# Reading an antibody interface with a 2Fe-2S ferredoxin

One glutamate stands out on this target, a cyanobacterial 2Fe-2S ferredoxin. It lies on a strand, where two loops of the starting antibody pack against it and form hydrogen bonds with it. The binder is an Fv made of a heavy chain (HC) and a light chain (LC).

Target sequence: MQSNSGIKVLICCNRTCRKSGSSRIFEIFKTNPIPEVEVIKVGCLGECGNGPMVLILPEEIWYWQVQPDEVSMIIQKHLRGHSPIKTMLYPKFHHN

Starting binder: VH: QVQLVQSGAEVKKPGSSVKVSCKASGGSFNGRLSHWVRQAPGQGLEYLGYILPRFNVANYNEKFKGRVTITADKSTSTAYMELSSLRSEDTAVYYCARNAPTLGRGLMAYWGQGTMVTVSS VL: DVVMTQSPLSLPVTLGQPASISCRSSQSRLSSNSDEYLYWFQQRPGQSPRRLIYKVSYRDSGVPDRFSGSGSGTDFTLKISRVEAEDVGVYYCMQLGRSSTTFGQGTKLEIK

Computed backbone of the complex, before any changes:
Amino acid sequence: MQSNSGIKVLICCNRTCRKSGSSRIFEIFKTNPIPEVEVIKVGCLGECGNGPMVLILPEEIWYWQVQPDEVSMIIQKHLRGHSPIKTMLYPKFHHN
Amino acid sequence: QVQLVQSGAEVKKPGSSVKVSCKASGGSFNGRLSHWVRQAPGQGLEYLGYILPRFNVANYNEKFKGRVTITADKSTSTAYMELSSLRSEDTAVYYCARNAPTLGRGLMAYWGQGTMVTVSS
Amino acid sequence: DVVMTQSPLSLPVTLGQPASISCRSSQSRLSSNSDEYLYWFQQRPGQSPRRLIYKVSYRDSGVPDRFSGSGSGTDFTLKISRVEAEDVGVYYCMQLGRSSTTFGQGTKLEIK
Repeated sequence: MQSNSGIKVLICCNRTCRKSGSSRIFEIFKTNPIPEVEVIKVGCLGECGNGPMVLILPEEIWYWQVQPDEVSMIIQKHLRGHSPIKTMLYPKFHHN
Repeated sequence: QVQLVQSGAEVKKPGSSVKVSCKASGGSFNGRLSHWVRQAPGQGLEYLGYILPRFNVANYNEKFKGRVTITADKSTSTAYMELSSLRSEDTAVYYCARNAPTLGRGLMAYWGQGTMVTVSS
Repeated sequence: DVVMTQSPLSLPVTLGQPASISCRSSQSRLSSNSDEYLYWFQQRPGQSPRRLIYKVSYRDSGVPDRFSGSGSGTDFTLKISRVEAEDVGVYYCMQLGRSSTTFGQGTKLEIK
């Protein structure tokens, strides 16, 4: 049973996403804890060919092709600053 | 196209539990949030929590933590909300709602018909 | 937790006249590039809620263009340019926040 409050960051750690660096992405999130944010490793999000995938709940913001050096931007702008990074949004699920 | 059909009205005694179901048709069930909201008679809307069925990731309003459980059955495309230790103030219409299939327009776009739960001695 | 405060709570309006409903959050949601997670719902008598506006200002499909949403930071407004009989009901704002999801108290719109 998951936490009762806050933001959940789901990181795809399926095989394809791991080959593209999602384990490193998870580690960066874990070493930069944010109040009221829970980081969760999950299996296939259904989009692993377009990974590494990061899903942020409850907003349902999908980031795709996330590289380890981009994680700090997600942390600072989105998770601390409340401003999703539009250039990183997964276009299949996010329309302008 | 998304339709949400909830289980029927319930009359419950204080101290018991209730489990309300919400069957979804149309759109993806597993990959989109299902939400629960209630409305006491003559009162406003009150958020209870959500579930993402694919991973059984749930989150609850802190007010109801410990009494509310939200689950999903992926094989039947059905979300459930269970509220335990019922009191008279839990008398309300309970709604399910789902995010739209298109995420940019997503939050709580579709609503069920509501389930009246009456708690009385 | 974020508290959403609506005003007025009761809004009698003459048919054909404009209506304006205010929603204020206890915490700012503004950032330099933010998508504002503020939504408006309508509940007609005896019906389930219906989403009208998502992300501050975007009308849902099938919502008449006499409905508009605006605002930023802590202050948000729903406007109806010309009230019609079918607009009777209760209007709720809702915020999707980092620690909570909360509704305003509701504004009951009536034809006087």

Every structure here is a model, and every binding effect is computed from those models rather than measured. Binder residues carry HC or LC, while unprefixed residues, such as that glutamate, E60, belong to the target. Numbering runs sequentially along each chain and follows no antibody scheme. Each round is compared with the parent sequence, the best design up to that point.

## CDR-H2 and CDR-H3

Suppose HC A58→T is present in CDR-H2. Would the antibody become a poorer binder?

Yes, it is predicted to be poorer, so alanine stays. Alanine only grazes K8, whereas threonine makes a backbone hydrogen bond to it. Elsewhere, LC S99 gains contact with E36, but HC F55 loses L10. That lost hydrophobic packing may outweigh the gains.

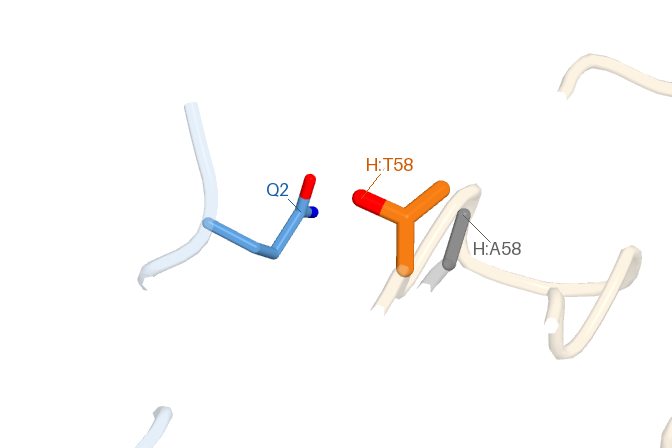
HC A58→T near target Q2, with the old side chain gray, the new one orange and target residues blue. Here and below, any dashes link polar atoms that lie close in one sampled model; only those that persist from model to model count as bonds in the text.

Does HC T102→N, in CDR-H3, raise, lower or preserve binding?

It raises predicted binding and enters the parent sequence. Threonine hardly reaches H95, but asparagine rests against it and hydrogen-bonds to its backbone, probably because the amide extends farther than a hydroxyl. HC N59 also gains a bond to the N4 backbone, although HC L103 loses contact with W62.

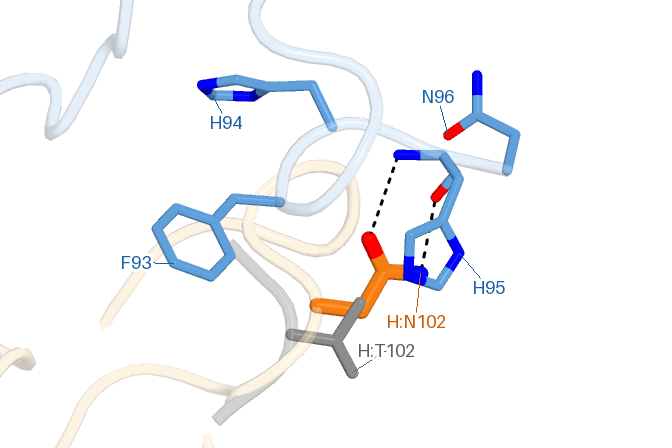
HC T102→N beside target F93, H94, H95 and N96.

Is it true, as a colleague thinks, that the CDR-H2 variant HC L52→I binds more poorly than the parent sequence?

Yes, far more poorly in the prediction, and leucine is kept. Both isomers pack against L57. However, HC F55 loses G43, HC N59 loses its bond to N4 and HC N102 stops packing against H95, while LC S31 gains H82. Branching nearer the backbone may shift the loop and unsettle other contacts.

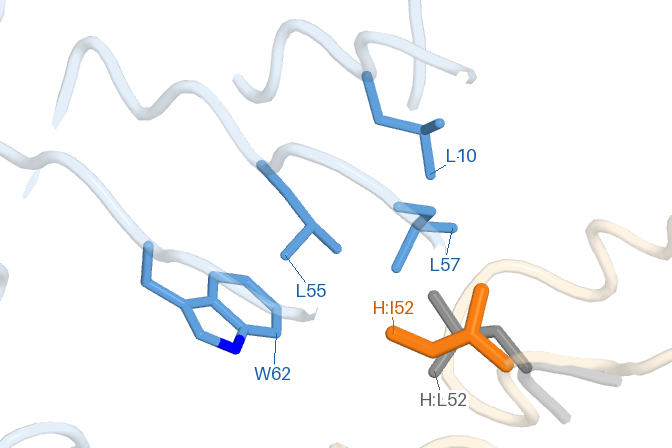
HC L52→I among target L10, L55, L57 and W62.

## CDR-H2 and CDR-L1

Weaker or stronger: the binder with HC Y50→V in CDR-H2 and LC Y37→P in CDR-L1?

Much weaker, by prediction, and neither mutation is kept. In the parent sequence, HC Y50 lies against L57 and P58, and LC Y37 packs against E59 and hydrogen-bonds to it. The variant cannot be placed reliably on the target, so its contacts are unknown. Losing the rings or constraining the backbone with proline could each matter, but the effects cannot be separated.

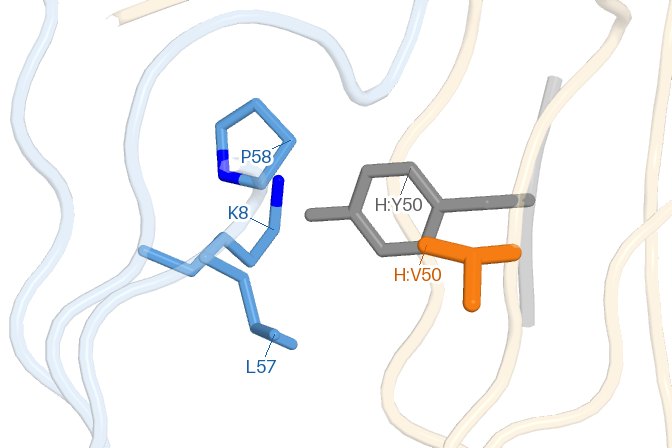
HC Y50→V with target K8, L57 and P58.

Does HC V57→L, in CDR-H2, disrupt association with the target?

Yes, modelled association weakens, so valine remains. Leucine keeps valine's contact with K8 and reaches L10 and I40 as well, yet HC N102 loses its bond to the H95 backbone. The extra bulk may improve local packing at the expense of the fit elsewhere.

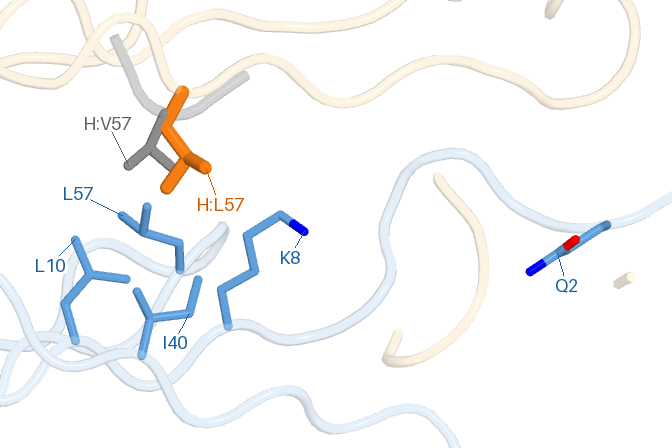
HC V57→L with target Q2, K8, L10, I40 and L57.

Which word suits LC R29→L in CDR-L1: beneficial, detrimental or neutral?

Strongly detrimental to predicted binding, so arginine stays. It forms a salt bridge with target E36, whereas uncharged leucine finds no lasting contact. HC N59 also loses its bond to N4, and LC Y37 its packing against E59. The arginine may help hold the whole binder in position.

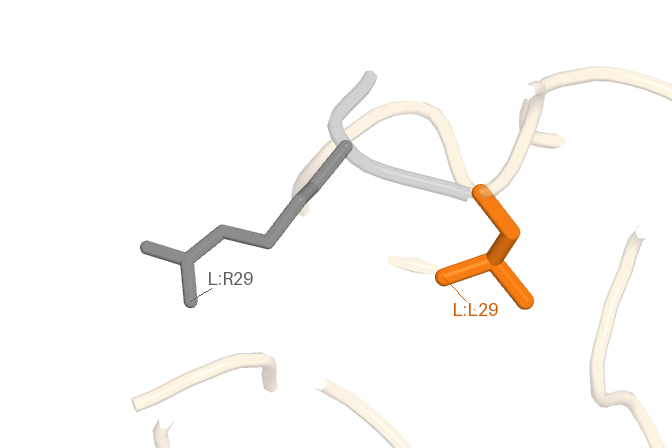
LC R29→L, with the old binder laid onto the new pose and no target residue near enough to draw.

## CDR-H3 and the target's C-terminal loop

Suppose the binder carries HC P101→Y. Would it bind more poorly?

No, it is predicted to bind better, and tyrosine joins the parent sequence. Proline only brushes F93, while tyrosine packs against it. HC N59 loses a bond to the S5 backbone. Removing proline may free the loop to settle more comfortably, so the ring contact need not be the cause.

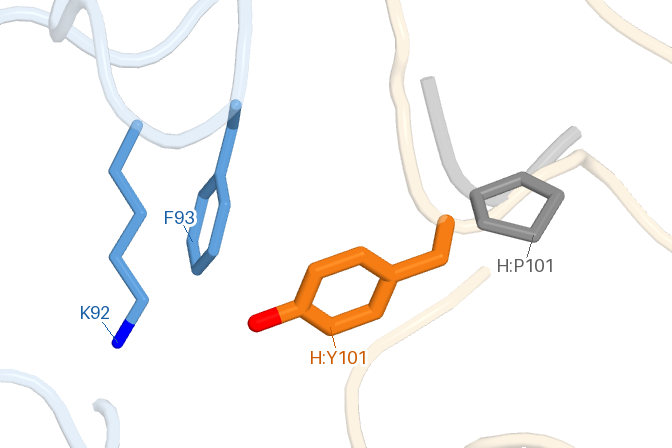
HC P101→Y beside target K92 and F93.

Is binding raised, lowered or preserved by HC N102→S?

It is sharply lowered in the prediction, and asparagine is retained. Here asparagine packs against H95 and hydrogen-bonds to both its backbone and its side chain. Serine holds no stable contact, and neighbouring HC L103 loses its backbone-to-backbone bond with F93. Like the original threonine, serine seems too short to bridge the gap.

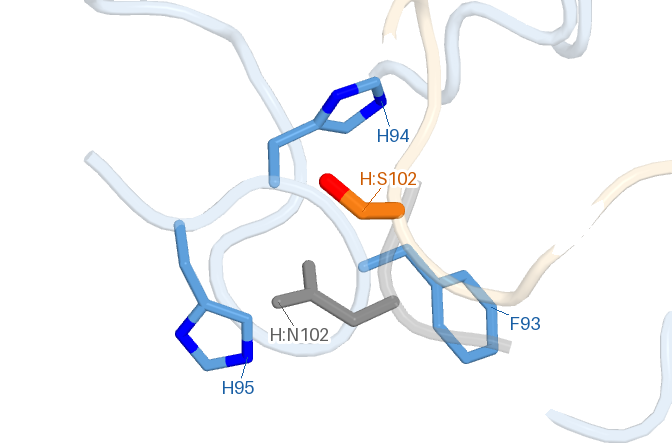
HC N102→S beside target F93, H94 and H95.

A colleague suspects that HC L103→S binds more poorly than the parent sequence. Is that so?

Yes, predicted binding falls, and leucine stays. Leucine packs against E60 and H94 and pairs its backbone with that of F93, but serine merely skims these residues. The HC L33 bond to E60, the HC Y101 contact with F93 and the HC N102 bond to the H95 backbone also disappear. New contacts elsewhere, with L45, I40 and N4, apparently cannot compensate. Leucine's bulk may brace this whole region.

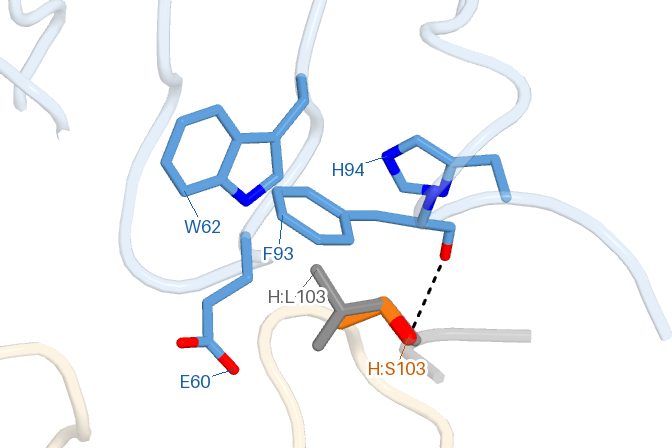
HC L103→S among target E60, W62, F93 and H94.

## The light chain near E59 and H82

Weaker or stronger: the binder with LC Y37→Q in CDR-L1?

Neither, as predicted binding is about the same, and the parent sequence stands. Tyrosine's packing against E59 fades to a glancing touch with glutamine, while LC S99 picks up G6. An aromatic ring appears dispensable here.

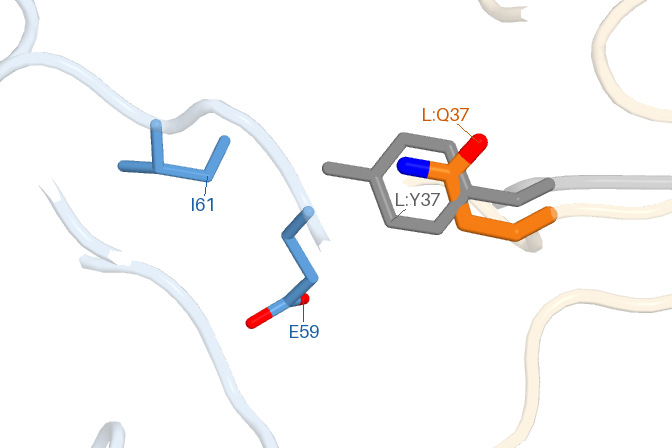
LC Y37→Q near target E59 and I61.

Do LC R98→T and LC S99→D, together in CDR-L3, disrupt association?

Yes, computed association is weaker, and both are dropped. Threonine keeps arginine's contacts with I7 and H82 and adds E59, but loses the packing against L79 and the bonds to the H78 and L79 backbones. Aspartate rests against I7, where serine only grazes S5, G6 and E36. LC Y37 also loses its packing against E59. Losing arginine's reach or placing a charge beside nonpolar I7 could each be responsible.

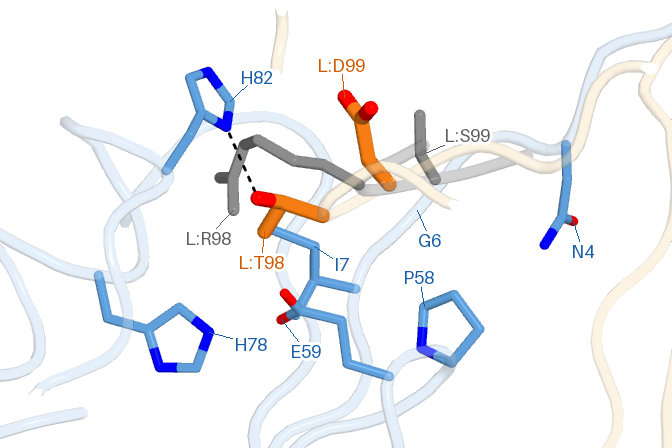
LC R98→T and LC S99→D with target N4, G6, I7, P58, E59, H78 and H82.

## The heavy chain at L45 and F93

Is HC F55→V, in CDR-H2, beneficial, detrimental or neutral?

Beneficial, by prediction, and it is carried forward. Phenylalanine spans V42, G43, C44 and L45, whereas valine touches just V42 and L45. Its neighbours gain, though: HC R54 bonds to the L45 backbone and packs against G46, and HC V57 reaches L10. A smaller hydrophobic side chain may let the loop sit closer.

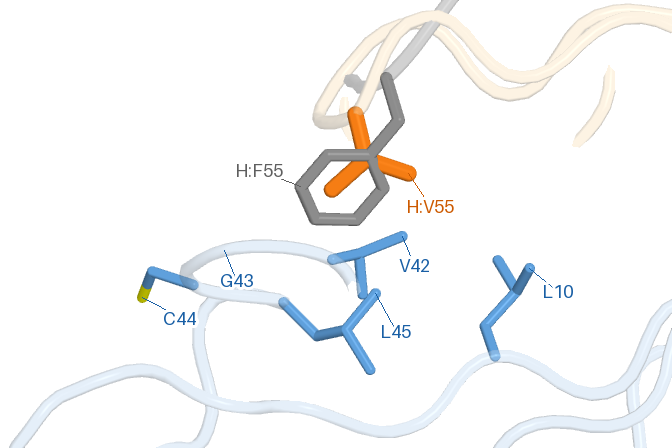
HC F55→V against target L10, V42, G43, C44 and L45.

Suppose CDR-H3 now carries HC Y101→T. Would this make a poorer binder?

No, it is expected to be about as good, and tyrosine remains. Threonine gives up most of the packing against F93 at little apparent cost. This suggests that the earlier gain owes more to removing proline than to adding a ring.

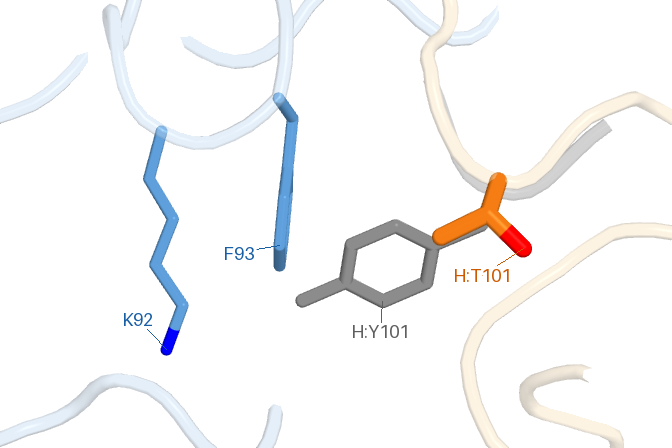
HC Y101→T beside target K92 and F93.

Does pairing HC R32→K in CDR-H1 with HC L103→R in CDR-H3 raise, lower or preserve binding?

It greatly lowers predicted binding, so neither is adopted. HC R32 lies against F93, but lysine finds no steady partner. At HC position 103, arginine still touches E60 and F93, yet trades H94 for W62 and loses the backbone bond with F93. HC L33 loses its bond to E60 and HC N102 its bonds to H95, while HC L52 gains L57. Either mutation could be disturbing the hold on the C-terminal loop.

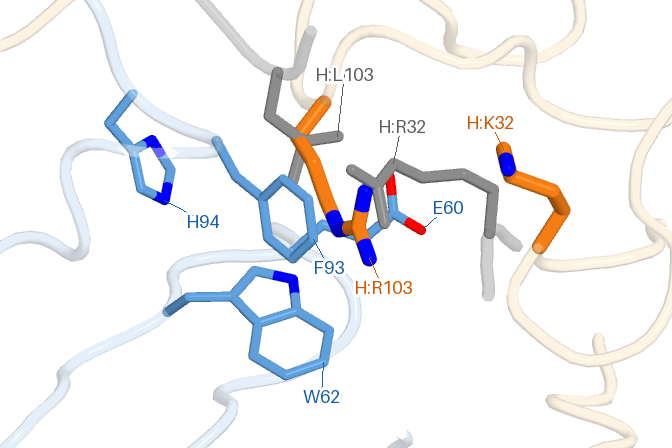
HC L103→R and HC R32→K with target E60, W62, F93 and H94.

Would you agree with a colleague that HC R32→L, on its own, binds more poorly than the parent sequence?

Yes, modelled binding is far poorer, and arginine stays. Leucine leaves F93 and scarcely meets E60. HC L52 again gains L57, but the bonds from HC N102 to H95 and from HC L103 to F93 vanish. Arginine's long chain and flat guanidinium group may position the target loop for CDR-H3.

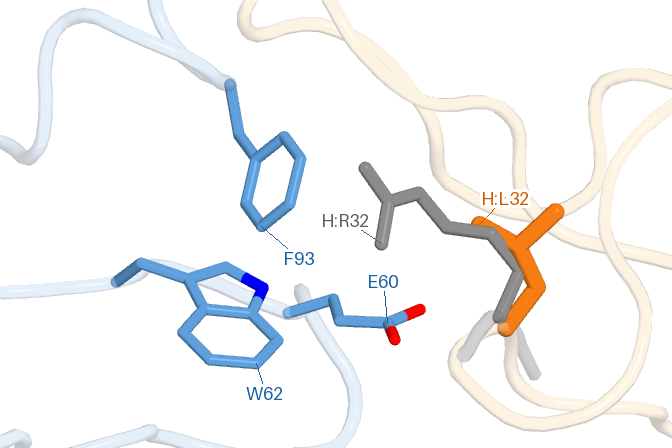
HC R32→L near target E60, W62 and F93.

## CDR-H2 and the light-chain loops

Weaker or stronger: the binder with HC R54→I in CDR-H2 and LC E36→W in CDR-L1?

Stronger, by prediction, and both enter the parent sequence. Isoleucine keeps arginine's packing against L45 but gives up the bond to its backbone and the contact with G46. Tryptophan exchanges glutamate's salt bridge with K86 for packing against I61. Nonpolar side chains plausibly suit these nonpolar partners, although neither mutation can be credited alone.

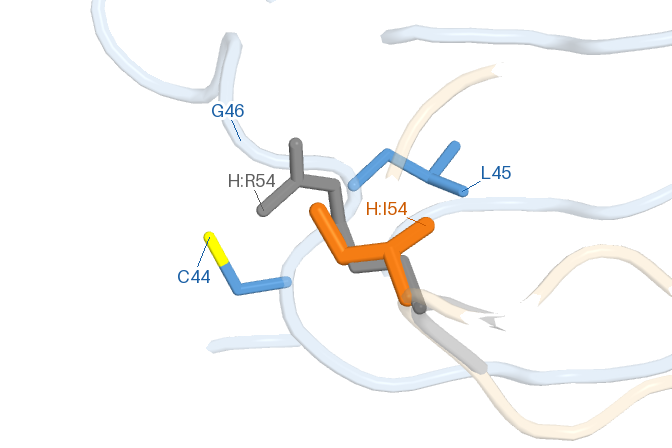
HC R54→I beside target C44, L45 and G46.

Does HC N59→Q, in CDR-H2, disrupt association?

No, predicted association is essentially unaffected, and asparagine stays. Both amides pack against K8. Asparagine bonds to the N4 backbone, while the longer glutamine rests against N4 and bonds to the G6 backbone. One hydrogen bond seems to substitute for the other.

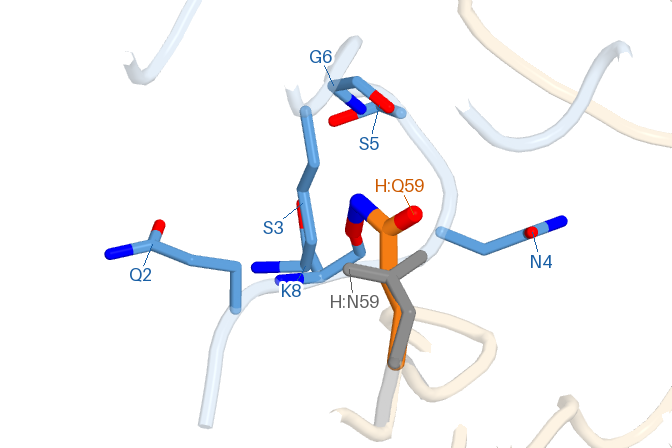
HC N59→Q with target Q2, S3, N4, S5, G6 and K8.

How would you class LC L96→V in CDR-L3: beneficial, detrimental or neutral?

Neutral in the prediction, leaving the parent sequence unchanged. Leucine covers P58 and E59, and the shorter valine reaches only P58. That loss may be offset by a new salt bridge from HC R32 to E60 and new hydrogen bonds from LC N33 to S83 and from LC Y37 to the H82 backbone.

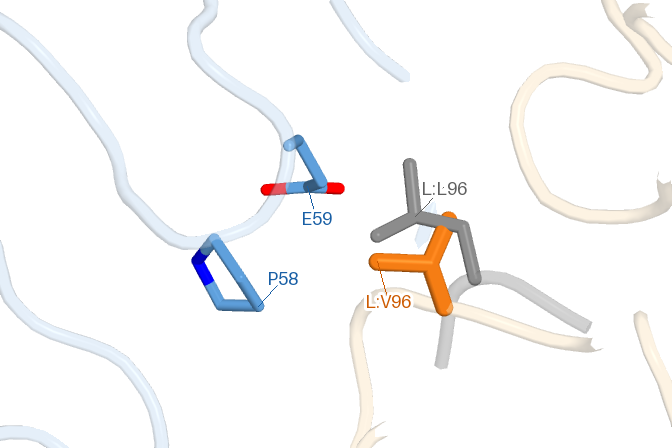
LC L96→V beside target P58 and E59.

## The whole interface

The best design combines HC R54→I, HC F55→V, HC P101→Y, HC T102→N and LC E36→W. It is predicted to bind far better than the starting antibody, and its interface is modelled with confidence.

Final binder: VH: QVQLVQSGAEVKKPGSSVKVSCKASGGSFNGRLSHWVRQAPGQGLEYLGYILPIVNVANYNEKFKGRVTITADKSTSTAYMELSSLRSEDTAVYYCARNAYNLGRGLMAYWGQGTMVTVSS VL: DVVMTQSPLSLPVTLGQPASISCRSSQSRLSSNSDWYLYWFQQRPGQSPRRLIYKVSYRDSGVPDRFSGSGSGTDFTLKISRVEAEDVGVYYCMQLGRSSTTFGQGTKLEIK

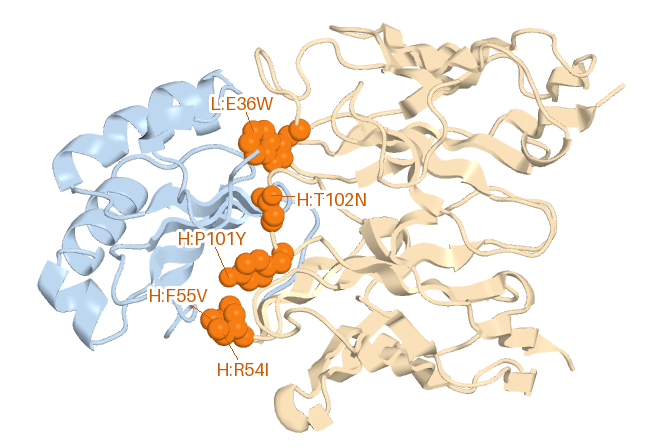
The final complex, with the target pale blue, the binder pale orange and the side chains that differ from the start as orange spheres.

The predictions favor a close hold on the target's loop from F93 to H95. This calls for arginine at HC 32, an amide that reaches H95 at HC 102 and leucine at HC 103. HC 101 does about as well with threonine as with tyrosine. Nearby, HC L33 and HC N99 hydrogen-bond to E60 and HC Y50 covers L57 and P58, though none of these is tested alone.

Across L10, V42 and L45, the models favor compact hydrophobic residues, with valine at HC 55 and HC 57. Isoleucine at HC 54 and tryptophan at LC 36 are supported only as a pair. Arginine is favored at LC 29, although its final contact is a backbone hydrogen bond to H82 instead of the earlier salt bridge. It is favored less certainly at LC 98, against I7 and H82. HC 59 and LC 37 tolerate glutamine, and LC 96 tolerates valine.

The predictions argue against serine at HC 102 or HC 103, leucine at HC 32, HC 57 or LC 29, isoleucine at HC 52, threonine at HC 58, and valine at HC 50 combined with proline at LC 37. More broadly, they disfavor new local contacts that come at the cost of hydrogen bonds to F93 and H95.